The target was a 2Fe-2S ferredoxin from Cytophagales: MPKITIKNLNNQEVDLYDPNKSVLQHLGEAYIDWMQACGGKGRCTTCAMVVHNGTQYLNVLTAAEEKFKNLGRLNSNQRLACQCVASGDIVISTPEKYQLPHVNYSDN

The starting binder was a nanobody: QVQLQESGGGLVQSGGSLRLSCAASRNISDYVWIGWYRQAPGNQRELVASILSSGRIFYVDSVKGRFTISRDIAENTVYLQMNSLNPEDTAVYYCKGLLLLDDDVEKYWGKGTQVTVSS

The two are predicted to dock like this:
Amino acid sequence: MPKITIKNLNNQEVDLYDPNKSVLQHLGEAYIDWMQACGGKGRCTTCAMVVHNGTQYLNVLTAAEEKFKNLGRLNSNQRLACQCVASGDIVISTPEKYQLPHVNYSDN
Amino acid sequence: QVQLQESGGGLVQSGGSLRLSCAASRNISDYVWIGWYRQAPGNQRELVASILSSGRIFYVDSVKGRFTISRDIAENTVYLQMNSLNPEDTAVYYCKGLLLLDDDVEKYWGKGTQVTVSS
Repeated sequence: MPKITIKNLNNQEVDLYDPNKSVLQHLGEAYIDWMQACGGKGRCTTCAMVVHNGTQYLNVLTAAEEKFKNLGRLNSNQRLACQCVASGDIVISTPEKYQLPHVNYSDN
Repeated sequence: QVQLQESGGGLVQSGGSLRLSCAASRNISDYVWIGWYRQAPGNQRELVASILSSGRIFYVDSVKGRFTISRDIAENTVYLQMNSLNPEDTAVYYCKGLLLLDDDVEKYWGKGTQVTVSS
């Protein structure tokens, strides 16, 4: 079973059990707090994730992601978790800008 | 100009209560989260309590059961009710918020309000 490893949450792992659900949906169902100010609808960048490994397992950039990339709002190493489905193991982290105040992020 | 402004600080005896207010110039529903932080002399600012736009509330262990965060959307204000105060609660208290502007976020700090708890 593919998994998400969240580097800056002490390498916490989340199972990717449904290939039709987004990365954000998998995070939410595993009770991982992840920012999503627009409700995961691709209208903002707050669900962004840094992808350290496994980019080849993600779908191509969506139109929403292309828009934000062209605006300089989405870095080359970032994807929107609400726009991504993963078919293999990925290693991600929460960008500092979108970290939540009550969550204790790790340095690893 | 001023996005968040605290009020309600002061001097209080141990065991007493204070209520802090954080008035926002923008609709508080536009904040992804608003939180209270405090800084005692010589220390770093530390989170005390936070409230997310969803209404989820978080407290640090040292204030659970004594402090209550709440918001009033009509008054555009977030409150921190502080009960059973002790001298270790003495600090400057800051309101911090993460405001959603269009499709990105910006962090804002208030100026701070002093809380002093005498023994």

The site consisted mostly of target loops, plus F68 from a helix. The binder's CDR3 faced target residues M35, A37, C44, T45, F68, R73, K97 and Y98. Its CDR1, CDR2 and framework residue L47 covered target P101 and H102, with further contacts to M35 and D33. Numbering runs sequentially along each chain and follows no antibody scheme. All structures and outcomes here were computed predictions, untested by experiment. Each variant was compared with the parent, meaning the best design up to that point.

The first swap, D104H in CDR3, lowered predicted affinity sharply. The aspartate had formed salt bridges with target R73 and K97 and a hydrogen bond to Y98, whereas histidine only rested against R73. Binder D103 also lost contact with target C44. A mostly neutral ring was probably a poor substitute for a carboxylate between two positive side chains.

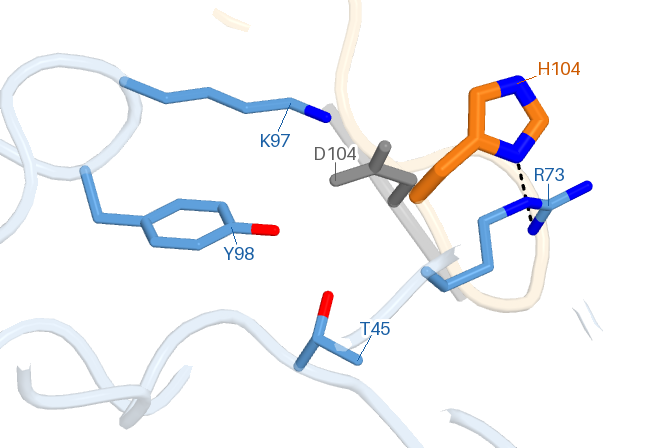
D104H beside target T45, R73, K97 and Y98, with the old side chain gray, the new one orange and the target's residues blue. Dashes in these pictures mark polar contacts in a single prediction; the text goes by what most predictions agree on, which may be fewer bonds.

Pairing R56F in CDR2 with L100I in CDR3 was expected to hurt badly. Phenylalanine gave up the arginine's salt bridge to target D33 and leaned on H102, while isoleucine touched target A37 as leucine had. Binder D103 lost its bonds to target R73 and its contact with C44. Either the missing charge or the new branch in CDR3 could have been responsible.

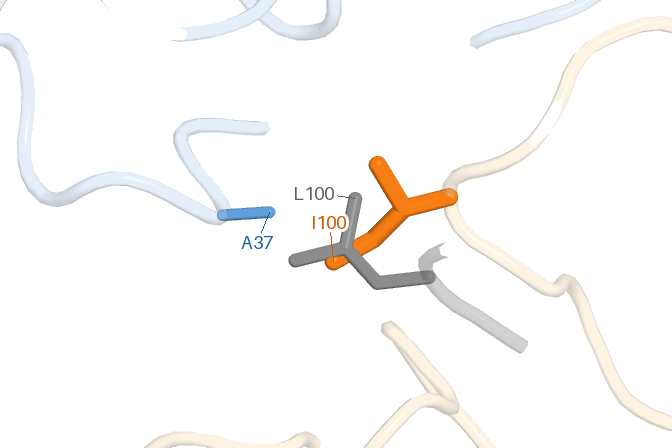
Binder swap L100I next to target A37.

A variant carrying F58W in CDR2 and D104Y underperformed in silico. Tryptophan kept the contact with target H102, but tyrosine, though still against R73, lost both salt bridges and the hydrogen bond to Y98. CDR3 also let go of target A37 and C44. The resemblance to D104H pointed to the lost charge, although the swaps were not separated.

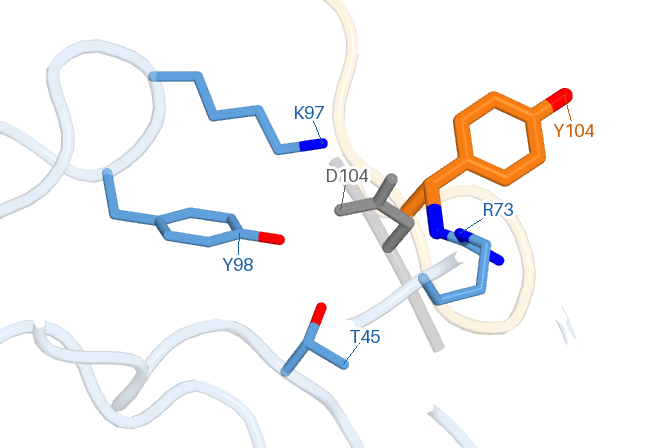
D104Y among target T45, R73, K97 and Y98.

I57T, in CDR2, left predicted affinity about the same, and the parent was kept. Neither side chain steadily touched the target. Binder L47 lost its contact with target H102 at no evident cost.

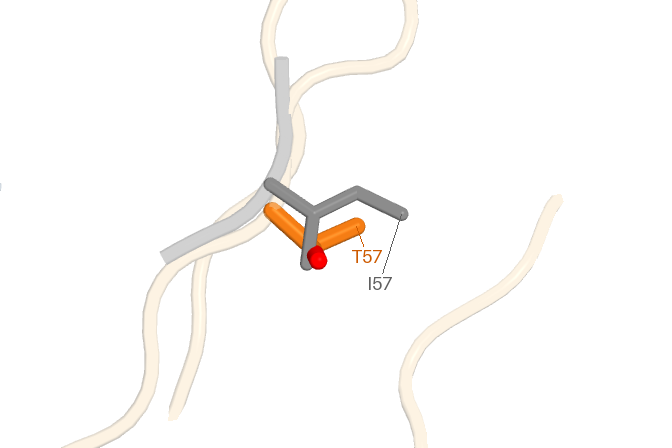
I57T, with no target residue near enough to draw.

With F58L and D104L together, predicted affinity was much lower. The complex could not be placed with confidence, so no new contacts could be interpreted. Leucine cannot form the salt bridges that D104 had made, which offered a plausible but unconfirmed explanation.

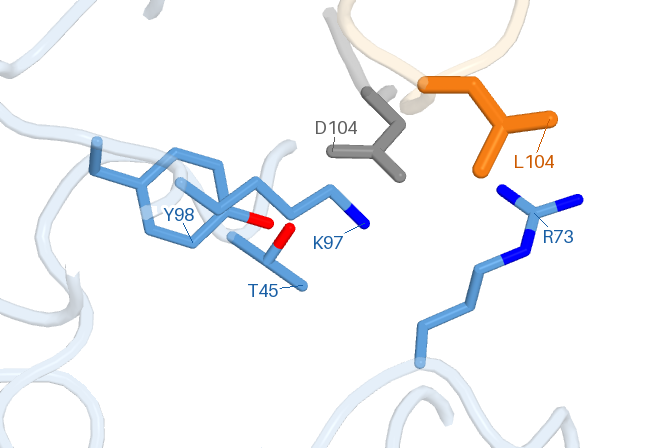
D104L shown with target T45, R73, K97 and Y98.

The CDR2 swaps L52R and R56Y were expected to hurt. The two positions effectively traded partners: R52 left target H102 to form a salt bridge with D33 and touch the target's L100, while Y56 left D33 for H102. Both kinds of contact survived, so the original arrangement may simply have had better geometry.

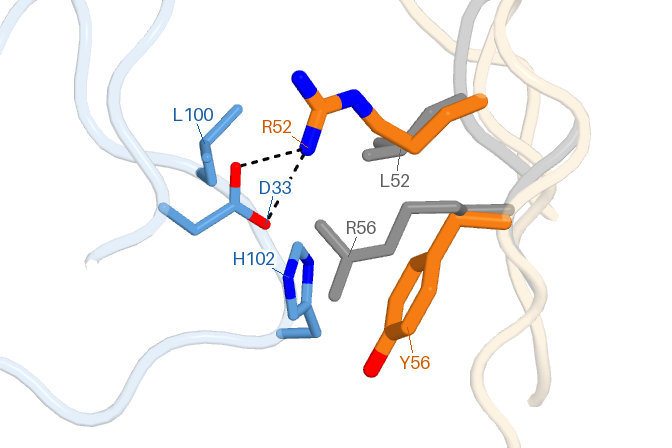
L52R and R56Y with target D33, L100 and H102.

D30N, in CDR1, performed on a par with the parent in silico and was not retained. Neither residue made a lasting target contact, so this charge seemed to matter little.

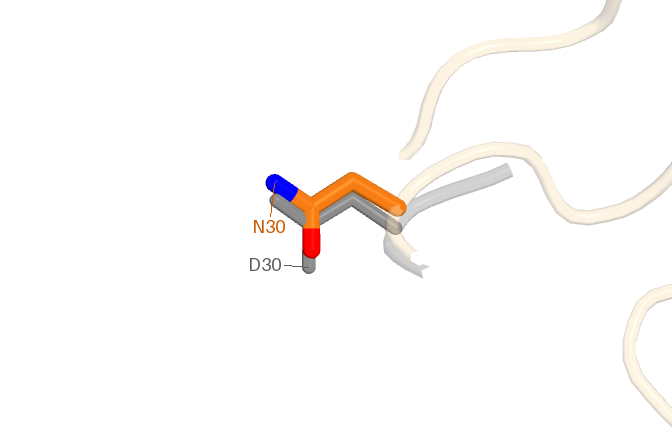
D30N, with no target residue within drawing range.

S50L, in CDR2, raised predicted affinity. Serine had only grazed target P101 and H102, whereas leucine settled against both rings. Binder V32 also gained a contact with target A37, and binder V105 with T46. The larger nonpolar side chain probably filled a gap that serine had left open. This variant became the parent.

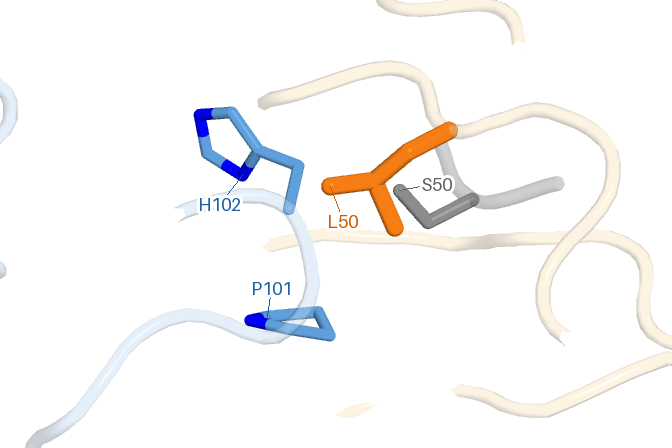
S50L beside target P101 and H102.

The CDR3 swap V105A underperformed by a wide margin in silico. Valine had nestled against target T46 and Y98, but alanine held no steady contact and the binder shifted. Binder L47 came away from target P101, and binder D103 from C44 and F68. That removing two methyl groups disturbed such distant contacts suggested that V105 helped seat the whole nanobody.

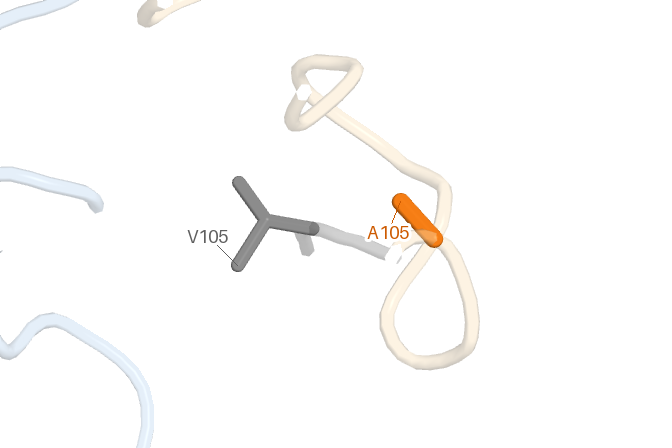
V105A with the old binder laid onto the new pose and no target residue close enough to draw.

Combining L98N and K107S in CDR3 was expected to help. Asparagine only brushed target M35, which leucine had pressed against, and position 107 made no steady contact before or after. The gains came nearby, as binder V105 reached target M35 and binder D104 added packing against Y98. The loop may have settled more favorably, but neither swap could be credited alone. Both passed into the new parent.

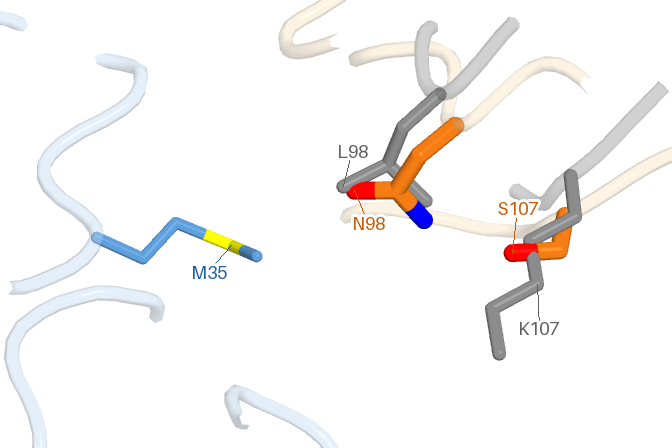
L98N and K107S, shown with target M35.

Predicted affinity fell steeply with L50G and the CDR3 swap D103N. Glycine abandoned target P101 and H102. Asparagine kept the backbone hydrogen bonds to target T45 and R73 and the contacts with C44 and F68, and it added a hydrogen bond to the backbone of R43, but it lost the salt bridge to R73. Binder D104 also stopped packing against R73. New contacts from binder W33 to target H102 and binder L52 to target L100 did not compensate. Given the earlier gain from leucine, emptying position 50 likely contributed.

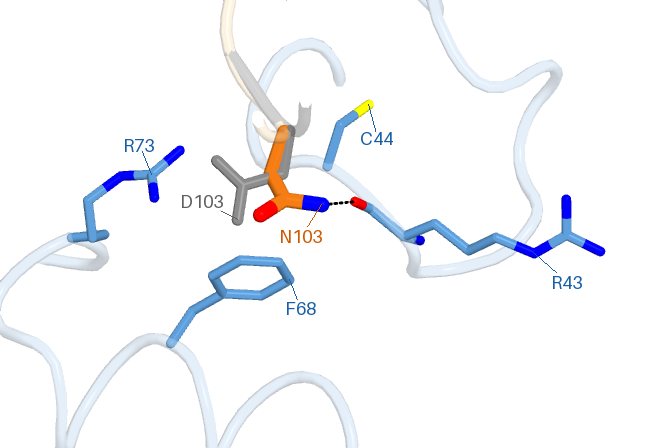
D103N among target R43, C44, F68 and R73.

N98M with D103V was expected to make little difference, leaving the parent in place. Methionine, like asparagine, just skimmed target M35. Valine lost the contact with C44 and the bonds to R73, but it packed against F68 and R73 and hydrogen-bonded to T45 through its backbone. Binder D104 lost its packing and salt bridge with R73 as well. Position 103 apparently did not require a charge, and valine's packing may have offset the losses.

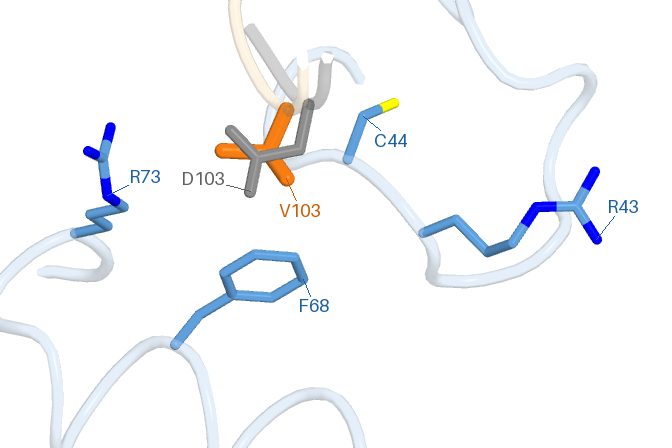
D103V with target R43, C44, F68 and R73.

On its own, F58M matched the parent in silico and was not carried forward. Methionine lay against target H102 as phenylalanine had, suggesting that this contact needed nonpolar bulk more than an aromatic ring.

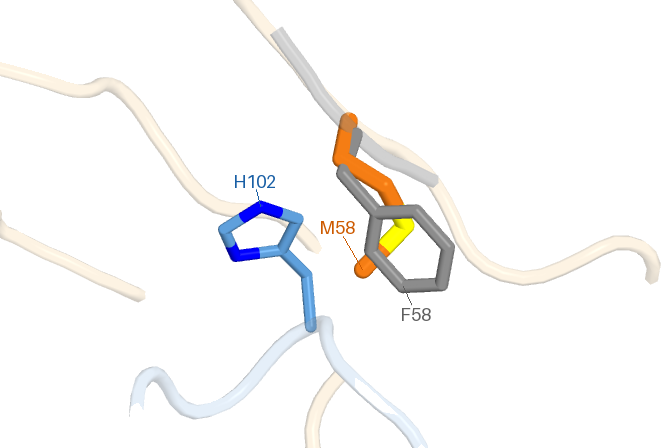
F58M next to target H102.

L50Y together with N98M gave lower predicted affinity. Tyrosine kept the contacts with target P101 and H102 and added a hydrogen bond to H102, while methionine lightly touched target M35 and K97. However, binder L52 lost target H102, and binder D104 lost its packing against Y98. Tyrosine may have crowded its neighbor, a reminder that an extra hydrogen bond need not improve an interface.

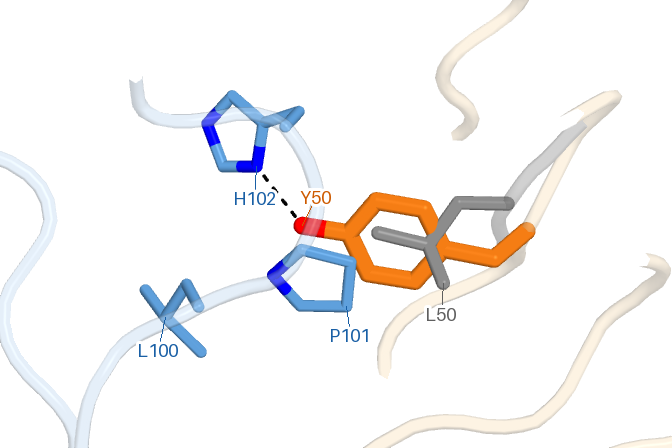
L50Y beside target L100, P101 and H102.

The pair N98F and D103Q underperformed severely in silico. Phenylalanine restored firm contact with target M35, but binder V105 lost M35 and T46, and binder D104 no longer packed against Y98. Glutamine kept F68 and the backbone hydrogen bond to R73, yet lost C44, the backbone pairing with T45 and the salt bridge. Although binder L100 picked up target C44, the two larger side chains had probably pushed CDR3 out of place.

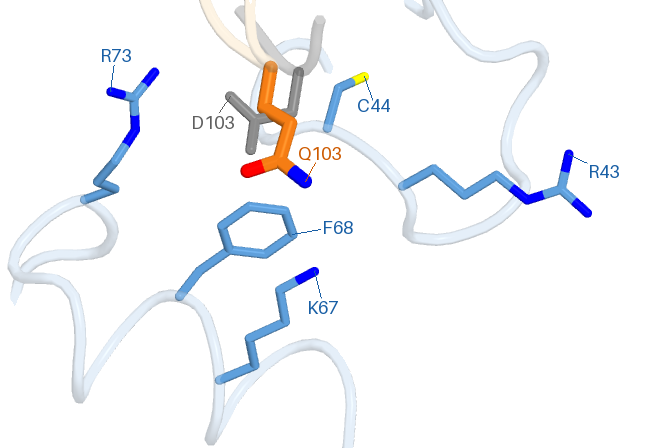
D103Q among target R43, C44, K67, F68 and R73.

Reverting with L50S while introducing D104G was expected to hurt. Serine again only grazed target P101 and H102, and glycine lost both salt bridges and the hydrogen bond to Y98. CDR3 found other contacts with target R73 and K97, but binder D103 lost C44 and its backbone pairing with T45, and binder V32 lost A37. Earlier single swaps had favored both L50 and D104, so each removal plausibly carried a cost.

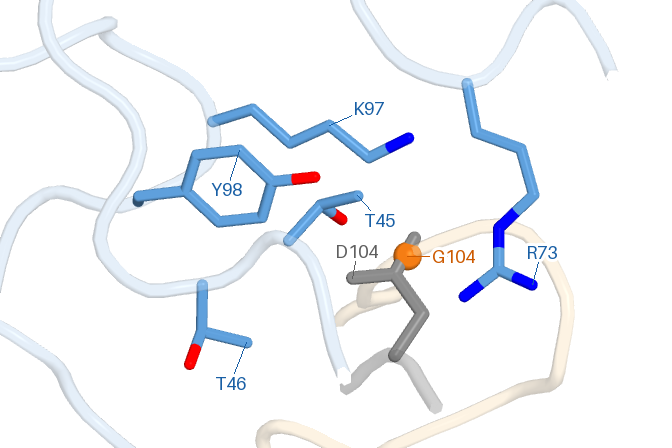
D104G with target T45, T46, R73, K97 and Y98.

S54D in CDR2, combined with D103T, outperformed the parent in silico. Position 54 had no steady target contact in either form. Threonine kept the backbone hydrogen bonds to target T45 and R73 and the contact with F68, lost C44, and replaced the salt bridge with a hydrogen bond to R73. Together with the valine result, this hinted that a short, branched side chain suited position 103, though a contribution from D54 could not be excluded. Both swaps were kept.

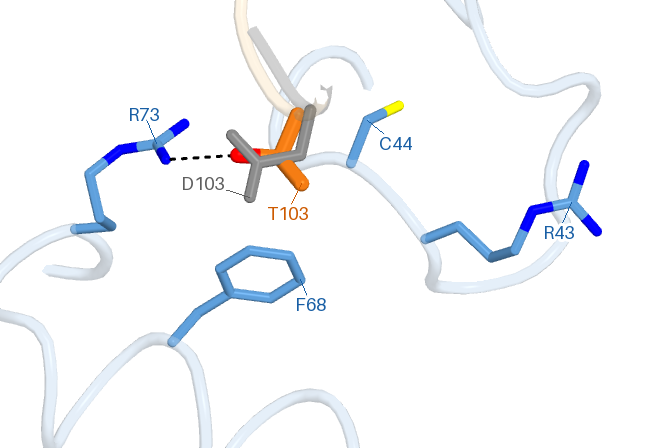
D103T beside target R43, C44, F68 and R73.

That variant was the best overall, carrying S50L, S54D, L98N, D103T and K107S. Its predicted affinity was far higher than that of the starting design, and its interface was modelled with confidence.

The final sequence was: QVQLQESGGGLVQSGGSLRLSCAASRNISDYVWIGWYRQAPGNQRELVALILSDGRIFYVDSVKGRFTISRDIAENTVYLQMNSLNPEDTAVYYCKGNLLLDTDVESYWGKGTQVTVSS

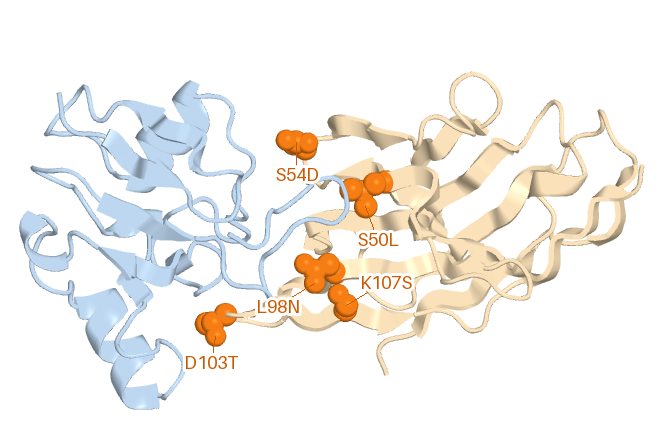
The final complex, with the target pale blue, the binder pale orange and the side chains that differ from the start as orange spheres.

For this target, the predictions favored a closely fitted CDR3. They favored aspartate at binder position 104, facing target R73, K97 and Y98, and valine at 105, against M35, T46 and Y98. Binder E106 added a salt bridge to K97 in the final model but was never varied. Position 103 did best with a short, branched residue, particularly threonine, with its backbone paired to target T45. Asparagine at 98 appeared in the best design, though it was never tested alone.

Around target P101 and H102, the predictions favored nonpolar cover from binder W33, L47, L50, L52 and F58, with leucine preferred at 50 and methionine tolerated at 58. They also favored keeping binder R56 opposite target D33. Positions 30 and 57 accepted the swaps tried. The clearest things to avoid were replacing D104 and shrinking V105. Less certainly, since they came with other swaps, the predictions also argued against glycine or tyrosine at 50, aromatic residues at 56, and the combination of phenylalanine at 98 with glutamine at 103.